# Shaping a nanobody against a polyhydroxyalkanoic acid synthase

The target is a polyhydroxyalkanoic acid synthase from Rhodospirillales, possibly just one domain of it: MPKPLTLSIPHSLGRAEARRRLVDGMGEARARLSALSASVEESWTGDRLEFRVVALAQTIAGHIDVLDDSVEMEVRLPWALALLADRIRSKVTRQGTLMLEKK

The starting binder is a 121-residue nanobody (VHH): QVQLVESGGGLVQAGGSLRLSCTASGYTDGIYLTAWYRQAPGKERELVAAIIRSGSSNYADSVKGRFTISRDNTKNTVSLQMDSLKPEDTAVYYCNAFTLDDDPILLAAFWGQGTQVTVSS

This is the structural model for those sequences.
Amino acid sequence: MPKPLTLSIPHSLGRAEARRRLVDGMGEARARLSALSASVEESWTGDRLEFRVVALAQTIAGHIDVLDDSVEMEVRLPWALALLADRIRSKVTRQGTLMLEKK
Amino acid sequence: QVQLVESGGGLVQAGGSLRLSCTASGYTDGIYLTAWYRQAPGKERELVAAIIRSGSSNYADSVKGRFTISRDNTKNTVSLQMDSLKPEDTAVYYCNAFTLDDDPILLAAFWGQGTQVTVSS
């Protein structure tokens, strides 16, 4: 049984700016997922974003917590995509780090 | 862009075997996962087997021990060997390729046109 993919991306932006950048990045991510004819559900509860993406008869779900000095993410991958968990972790971490860099 | 062509489907008696092939062409360097799906009449498309670039593979419980997915990198071909076939395996089988680029992250999925497998009792 595959375990959830978890990752933590540190930042020095503060919670409000980190959330704003995350919201912007989600817009870009949703646009790319539309090319896969994916259905995307997302909702905020306080500083937690819950998401559910259905594509290719597979469901990816999880949440992102925005904290003062980090963004914490859990992704539950279906069994086929779990084969790529390490690569997905690397790509998400790199993109998240770039998105949250103070510029 | 990736194009996928399936072959190897047909009619077979229960207990028999078939080998499906999926050949990829175009920009194949970005393919990280190749999978076989199937769709029986009146059913939703279901994932059957998947293999990643390194050769690691996994299977749906309903086909474990009977089906084997493999890849031949020299021909950009992924095969599904189907042994001990049952009438319940009757479906259109589709090849799917999933791509994942480095910068920026680009997700894309490509499908073949499907190949019919019919298992008679």

The site is mostly helical. On the target, W79, A80, L83 and L84 form a hydrophobic patch, with L36 and the loop residue L56 offering more nonpolar surface. The target's R32, R87, K91, R94 and Q95 make up a polar, positively charged region. The starting nanobody meets the patch with CDR1, CDR2 and its framework, while CDR3 reaches the charged region. Numbering runs sequentially along each chain, with no antibody scheme applied.

All structures and outcomes here come from computation, and none has been measured in the lab. Each candidate is built from the best design so far, the incumbent, and compared with it.

## The hydrophobic patch around the target's L84

The first candidate, I52→Y + D102→S, is predicted to impair binding. In the incumbent, I52 of CDR2 rests against the target's L83 and L84, while D102 of CDR3 forms salt bridges with the target's R87 and K91. Tyrosine adds bulk at the first spot and serine removes the charge at the second. The model finds no reliable placement for the candidate, and either change could be responsible.

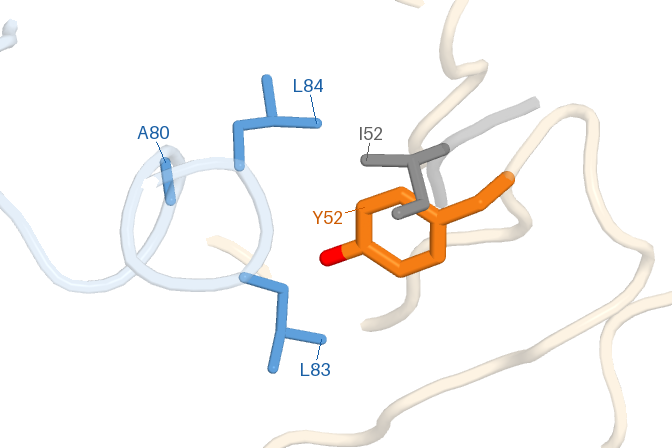
I52→Y beside the target's A80, L83 and L84, with the old side chain in gray, the new one in orange and target residues in blue. In every panel, a dashed line is a polar contact in that particular model; the description keeps to bonds found in a majority of the models.

With L33→G in CDR1, the nanobody is less likely to bind, by the model. The binder's L33 lies against the target's A80 and L84, and without it the docking becomes uncertain. Glycine probably leaves a gap in the hydrophobic contact, and may also loosen the loop.

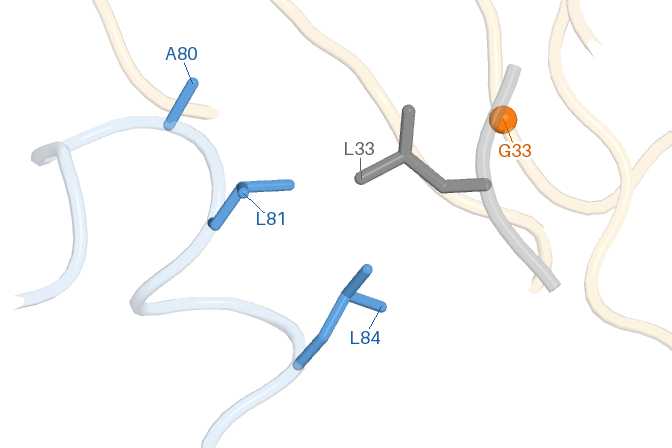
L33→G with the target's A80, L81 and L84.

F98→Y in CDR3 is computed to be unfavorable. The phenylalanine contacts the target's L56 and L81, whereas the tyrosine version has no dependable binding mode. The only addition is a hydroxyl, which suggests that a polar group is costly among these leucines.

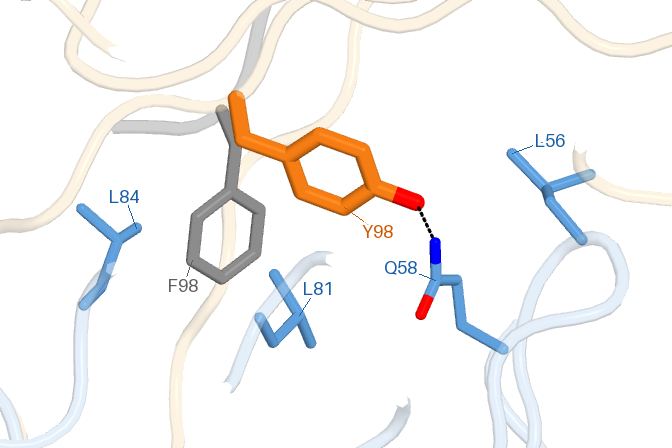
F98→Y with the target's L56, Q58, L81 and L84.

Next comes L33→V + A108→I, which is predicted to impair binding. Valine is hydrophobic but shorter than the binder's L33, so it may not reach the target's A80 and L84 as well. Isoleucine adds bulk in CDR3 where A108 only grazes the target's L36. No clear complex emerges, and the two effects cannot be separated.

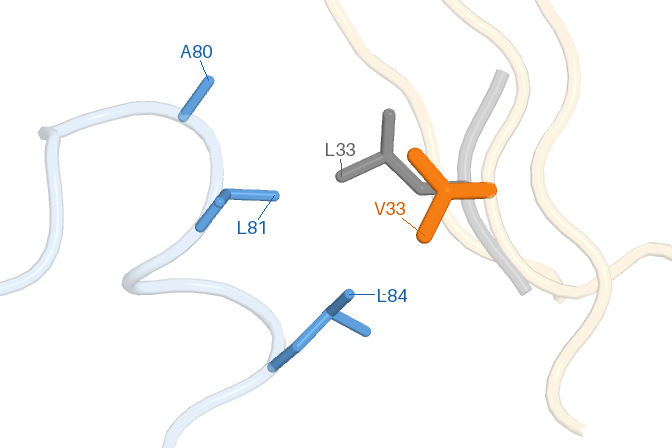
L33→V with the target's A80, L81 and L84.

I52→W leaves the nanobody less likely to bind, by the model. The isoleucine's fit against the target's L83 and L84 gives way to an uncertain placement. Both tyrosine and tryptophan are much larger than isoleucine, so limited room is a reasonable inference. The starting design remains the incumbent.

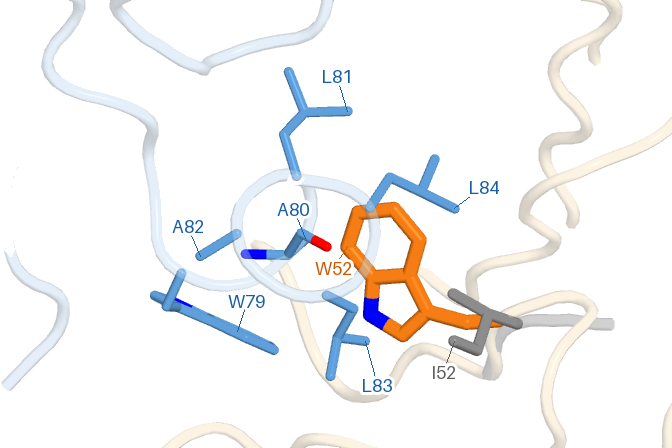
I52→W, laid onto the earlier design's pose, with the target's W79, A80, L81, A82, L83 and L84.

## The CDR2 edge beside the target's W79

N58→G is predicted to improve binding, and this candidate becomes the incumbent. The binder's N58 sits against the target's W79 and L83, which glycine hardly reaches, but the binder's A50 now meets W79. Removing a polar amide may let the tryptophan settle closer to the nanobody. There are losses too: the binder's F98 leaves the target's L56, and the backbone hydrogen bonds from its D101 and D102 to the target's K91 and R94 disappear. The contacts alone do not fully explain the gain.

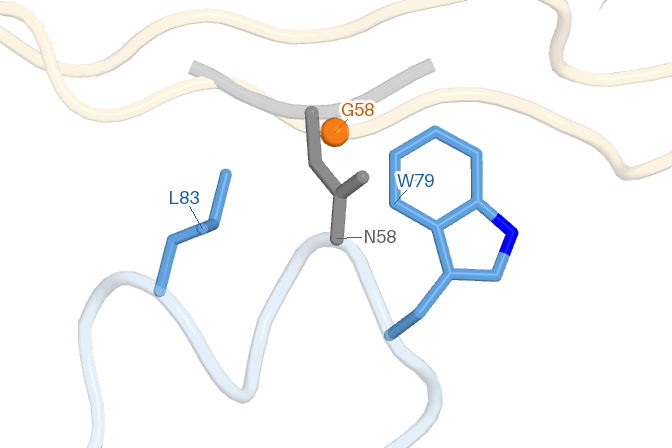
N58→G with the target's W79 and L83.

S57→D + G58→D + L100→K is computed to be strongly unfavorable. The binder's S57 and G58 skim the hydrophobic patch, and its L100 in CDR3 lies along the target's R87 and K91. The candidate thus puts acids beside nonpolar surface and a positive charge beside positive charges. Any of these mismatches could explain why the model cannot place it convincingly.

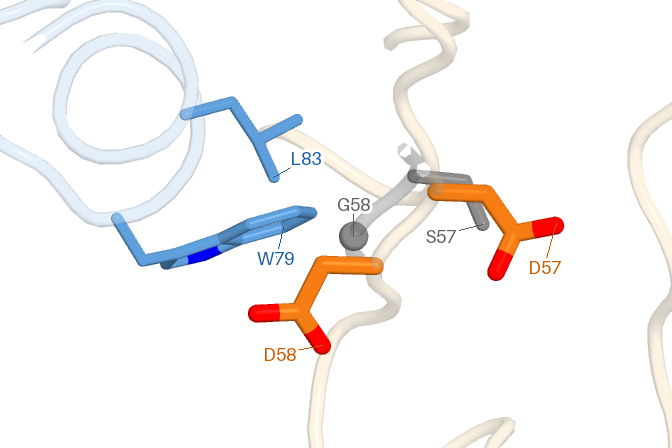
G58→D and S57→D with the target's W79 and L83.

## CDR1 and CDR3 along the target's helices

The pair Y32→H + F98→Y is predicted to impair binding. In CDR1, histidine keeps the tyrosine's hydrogen bond to the target's R87 and also touches L84. The binder's F98, which in this incumbent contacts the target's L36, becomes a tyrosine lying against L56 and L81. Contacts also appear elsewhere, including at the target's A80, so the contacts give no obvious cause. The earlier result for F98→Y alone makes the hydroxyl a suspect.

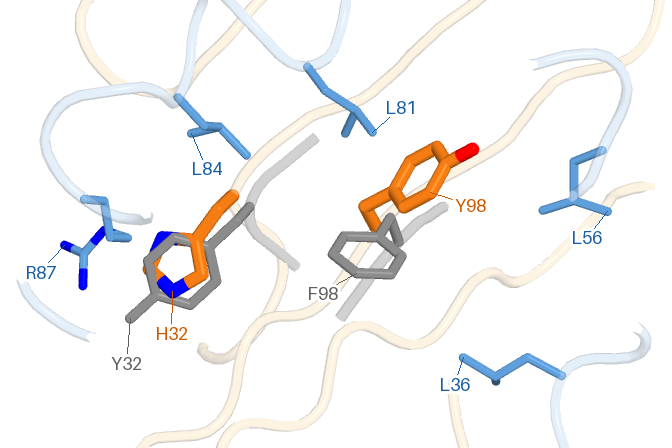
Y32→H and F98→Y with the target's L36, L56, L81, L84 and R87.

The model finds G58→Q + I105→N + L107→A far less likely to bind. Glutamine returns an amide to the spot beside the target's W79. In CDR3, I105 and L107 make only light contact here, the first with the target's R32 and the second with A35 and L36, and both changes reduce hydrophobic surface. With no trustworthy structure for the candidate, blame cannot be assigned to one change.

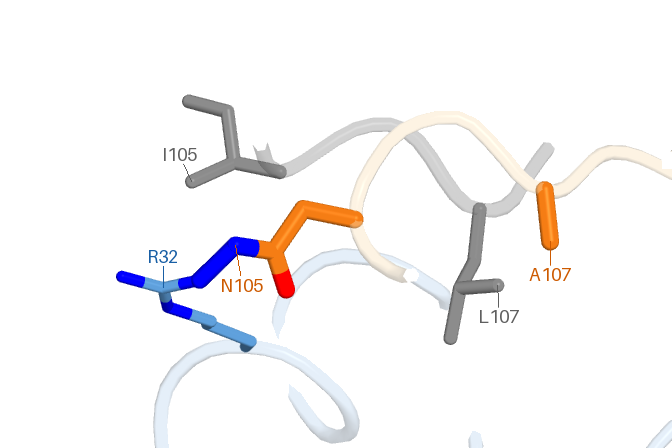
I105→N and L107→A with the target's R32.

F98→V is computed to be unfavorable. The ring's contact with the target's L36 is replaced by a faint touch on L56, and a regained backbone hydrogen bond from the binder's D101 to the target's K91 does not compensate. Taken with tyrosine, this suggests that position 98 needs a side chain both large and fully nonpolar.

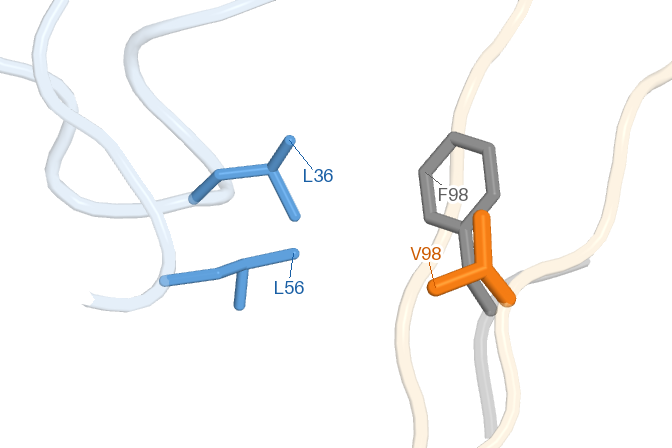
F98→V with the target's L36 and L56.

The combination Y32→E + L100→D + A109→M is predicted to impair binding. E32 touches the target's R87 without the tyrosine's hydrogen bond. D100 forms salt bridges with the target's R87 and K91, but the binder's D102 loses its own with K91, so the acids may be competing. In CDR3, A109 contacts the target's L56, while methionine finds no stable partner. The framework's Y37 also loses both its contact with L56 and its hydrogen bond to that backbone, shifting toward the target's Q58. Disruption around L56 may outweigh the new charge pairs.

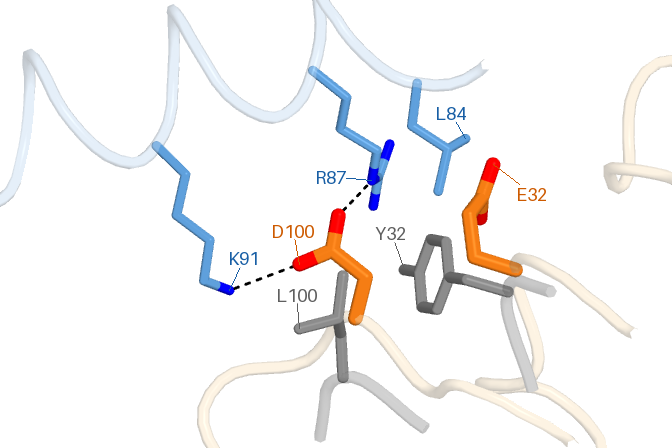
Y32→E and L100→D with the target's L84, R87 and K91.

Y32→E + L100→M makes the nanobody more likely to bind, by the model, and is carried forward as the incumbent. Here E32 replaces the tyrosine's hydrogen bond to the target's R87 with a salt bridge and also contacts L84. M100 lies along the target's K91, giving up the leucine's contact with R87, and the binder's F98 gains L84. A flexible nonpolar chain plausibly suits the lysine's hydrocarbon stem while the glutamate handles the charge, though the credit belongs to the pair.

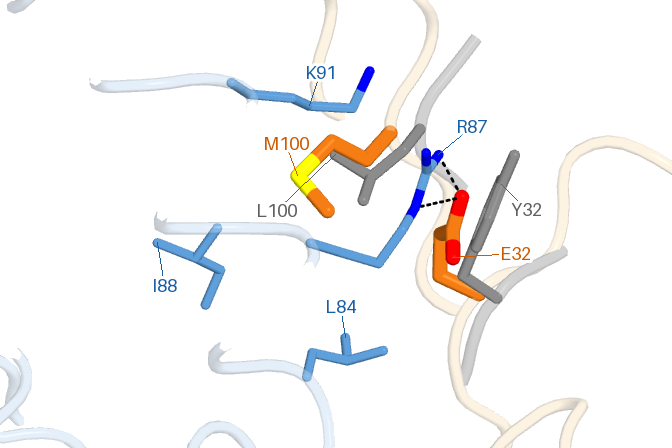
Y32→E and L100→M with the target's L84, R87, I88 and K91.

In CDR3, L107→F + A108→W is computed to be unfavorable. The binder's L107 sits firmly against the target's L36 in this incumbent, but phenylalanine only brushes it. Tryptophan makes no more contact with L36 than alanine does. The rings apparently add bulk without improving the fit.

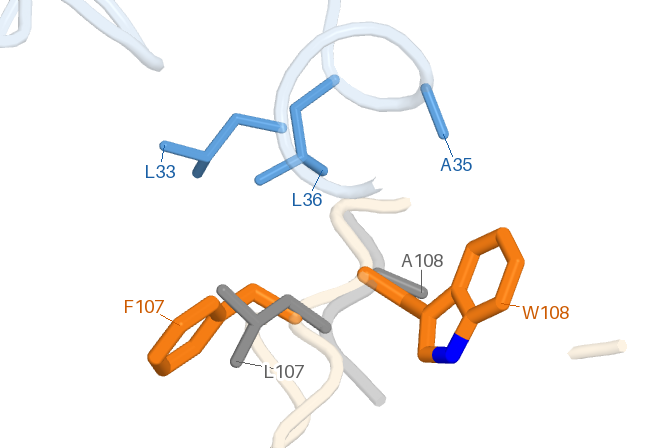
L107→F and A108→W with the target's L33, A35 and L36.

## CDR2 and the target's basic region

I52→F is predicted to impair binding severely. The isoleucine's contacts with the target's L83 and L84 again give way to unreliable docking. Phenylalanine has no polar group, so shape is the likelier problem: every aromatic tried here seems too big or too flat for the space that isoleucine fills.

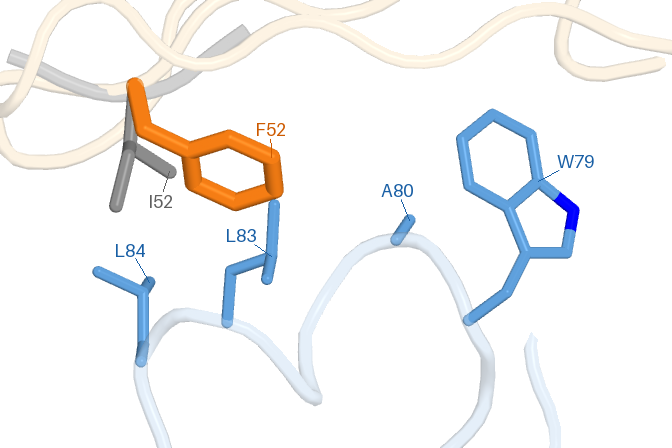
I52→F with the target's W79, A80, L83 and L84.

R53→Q + Y59→D + I105→N is computed to be favorable, and all three changes pass into the new incumbent. In this background, I105 lies against the target's K91 and Q95 and makes a backbone hydrogen bond to R32. Asparagine keeps that bond, contacts R32 and Q95, and hydrogen bonds to K91 and Q95. The binder's M100 and D101 also gain backbone hydrogen bonds to the target's R87 and K91, although its L33 loses A80.

In CDR2, position 53 has no lasting target contact and position 59 only skims the target's W79, before and after. Their shift toward negative charge may still suit a basic site. N105 is the most visible contributor, but it is never tested alone, and it also appears in an earlier, strongly unfavorable combination.

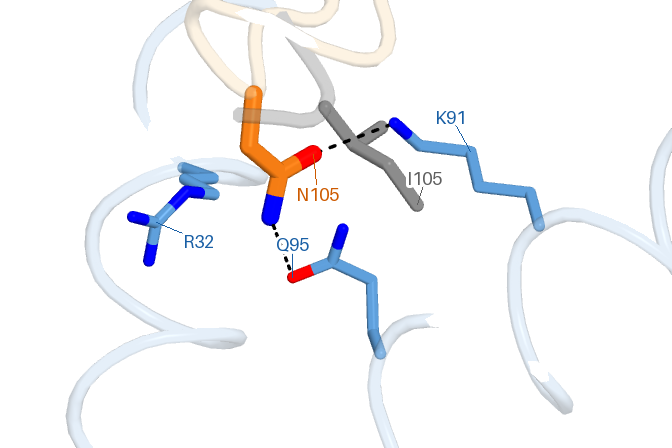
I105→N with the target's R32, K91 and Q95.

With S56→P + M100→V + A108→S, the nanobody is much less likely to bind, by the model. Valine keeps the contact with the target's K91 but loses both the contact and the backbone hydrogen bond that M100 now makes with R87. The binder's F98 also loses the target's L84, and N105 its backbone bond to R32. Positions 56 and 108 stay marginal, near the target's L83 and L36 respectively. A short, branched residue at 100 may shift CDR3, though proline could also distort CDR2.

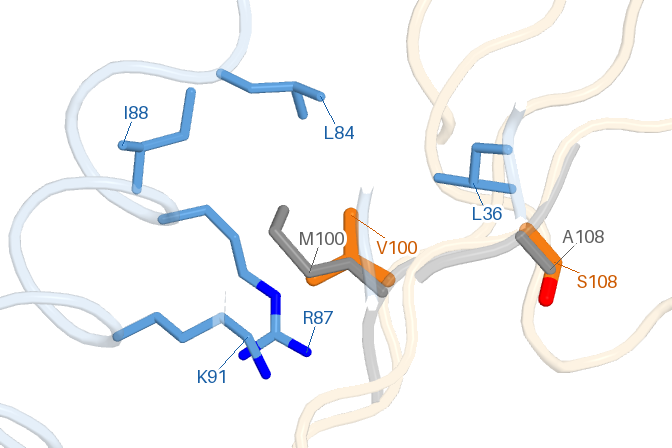
M100→V and A108→S with the target's L36, L84, R87, I88 and K91.

E32→F is predicted to impair binding sharply. Phenylalanine still touches the target's L84 and R87 but cannot form the salt bridge. The binder's F98 moves from the target's L84 to L56, M100 no longer lies against R87, and N105 loses its hydrogen bond to K91. This single change suggests that the glutamate's pairing with R87 also helps hold CDR3 in place.

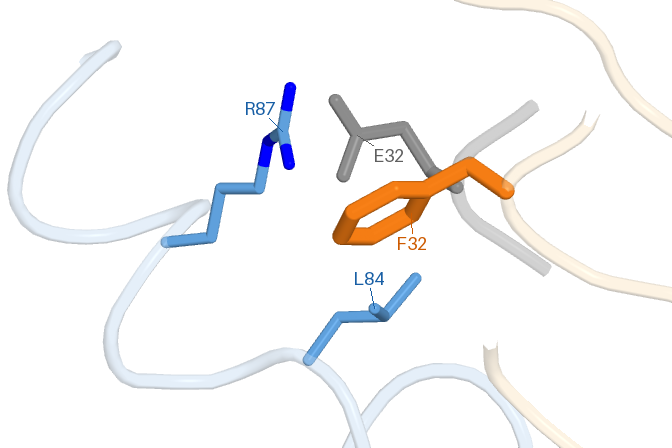
E32→F with the target's L84 and R87.

## The whole interface

The best design overall carries Y32→E + R53→Q + N58→G + Y59→D + L100→M + I105→N. It is predicted to bind far better than the start, and its modelled interface is confident.

Its sequence is: QVQLVESGGGLVQAGGSLRLSCTASGYTDGIELTAWYRQAPGKERELVAAIIQSGSSGDADSVKGRFTISRDNTKNTVSLQMDSLKPEDTAVYYCNAFTMDDDPNLLAAFWGQGTQVTVSS

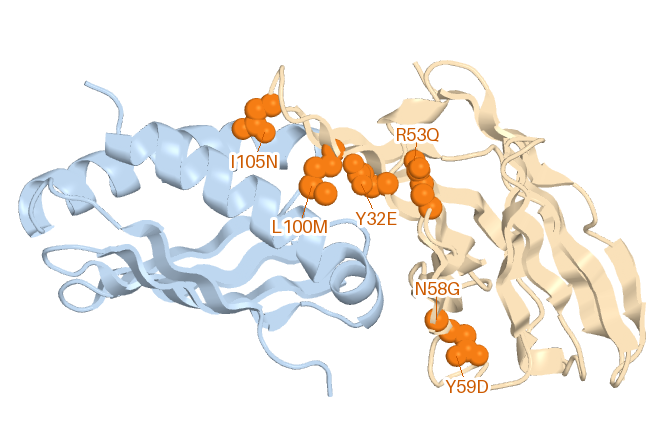
The final complex, with the target in pale blue, the binder in pale orange and the side chains that differ from the start as orange spheres.

## What this target wants from a binder

Against the target's hydrophobic patch, the predictions favor well-fitted aliphatic side chains: the binder's L33 and I52 on the target's L83 and L84 surface, with glycine at binder position 58, where A50 and L47 can meet the target's W79. The binder's F98 bridges the target's L36 and L84, and L107 covers the target's L33 and L36. The binder's Y37, A109 and W111 gather around the target's L56.

In the basic region, the predictions favor a mix of chemistries. The binder's E32 pairs with the target's R87, and D102 with R87 and K91. M100 supplies a long nonpolar chain along those side chains, and N105 offers hydrogen bonds to K91 and Q95.

On the binder, the predictions argue against aromatics at 52, glycine at 33, tyrosine or valine at 98, and phenylalanine at 32. With less certainty, because they come only in combinations, they also disfavor valine at 33, larger polar residues at 58, charged or short side chains at 100, and extra bulk at 107 to 109.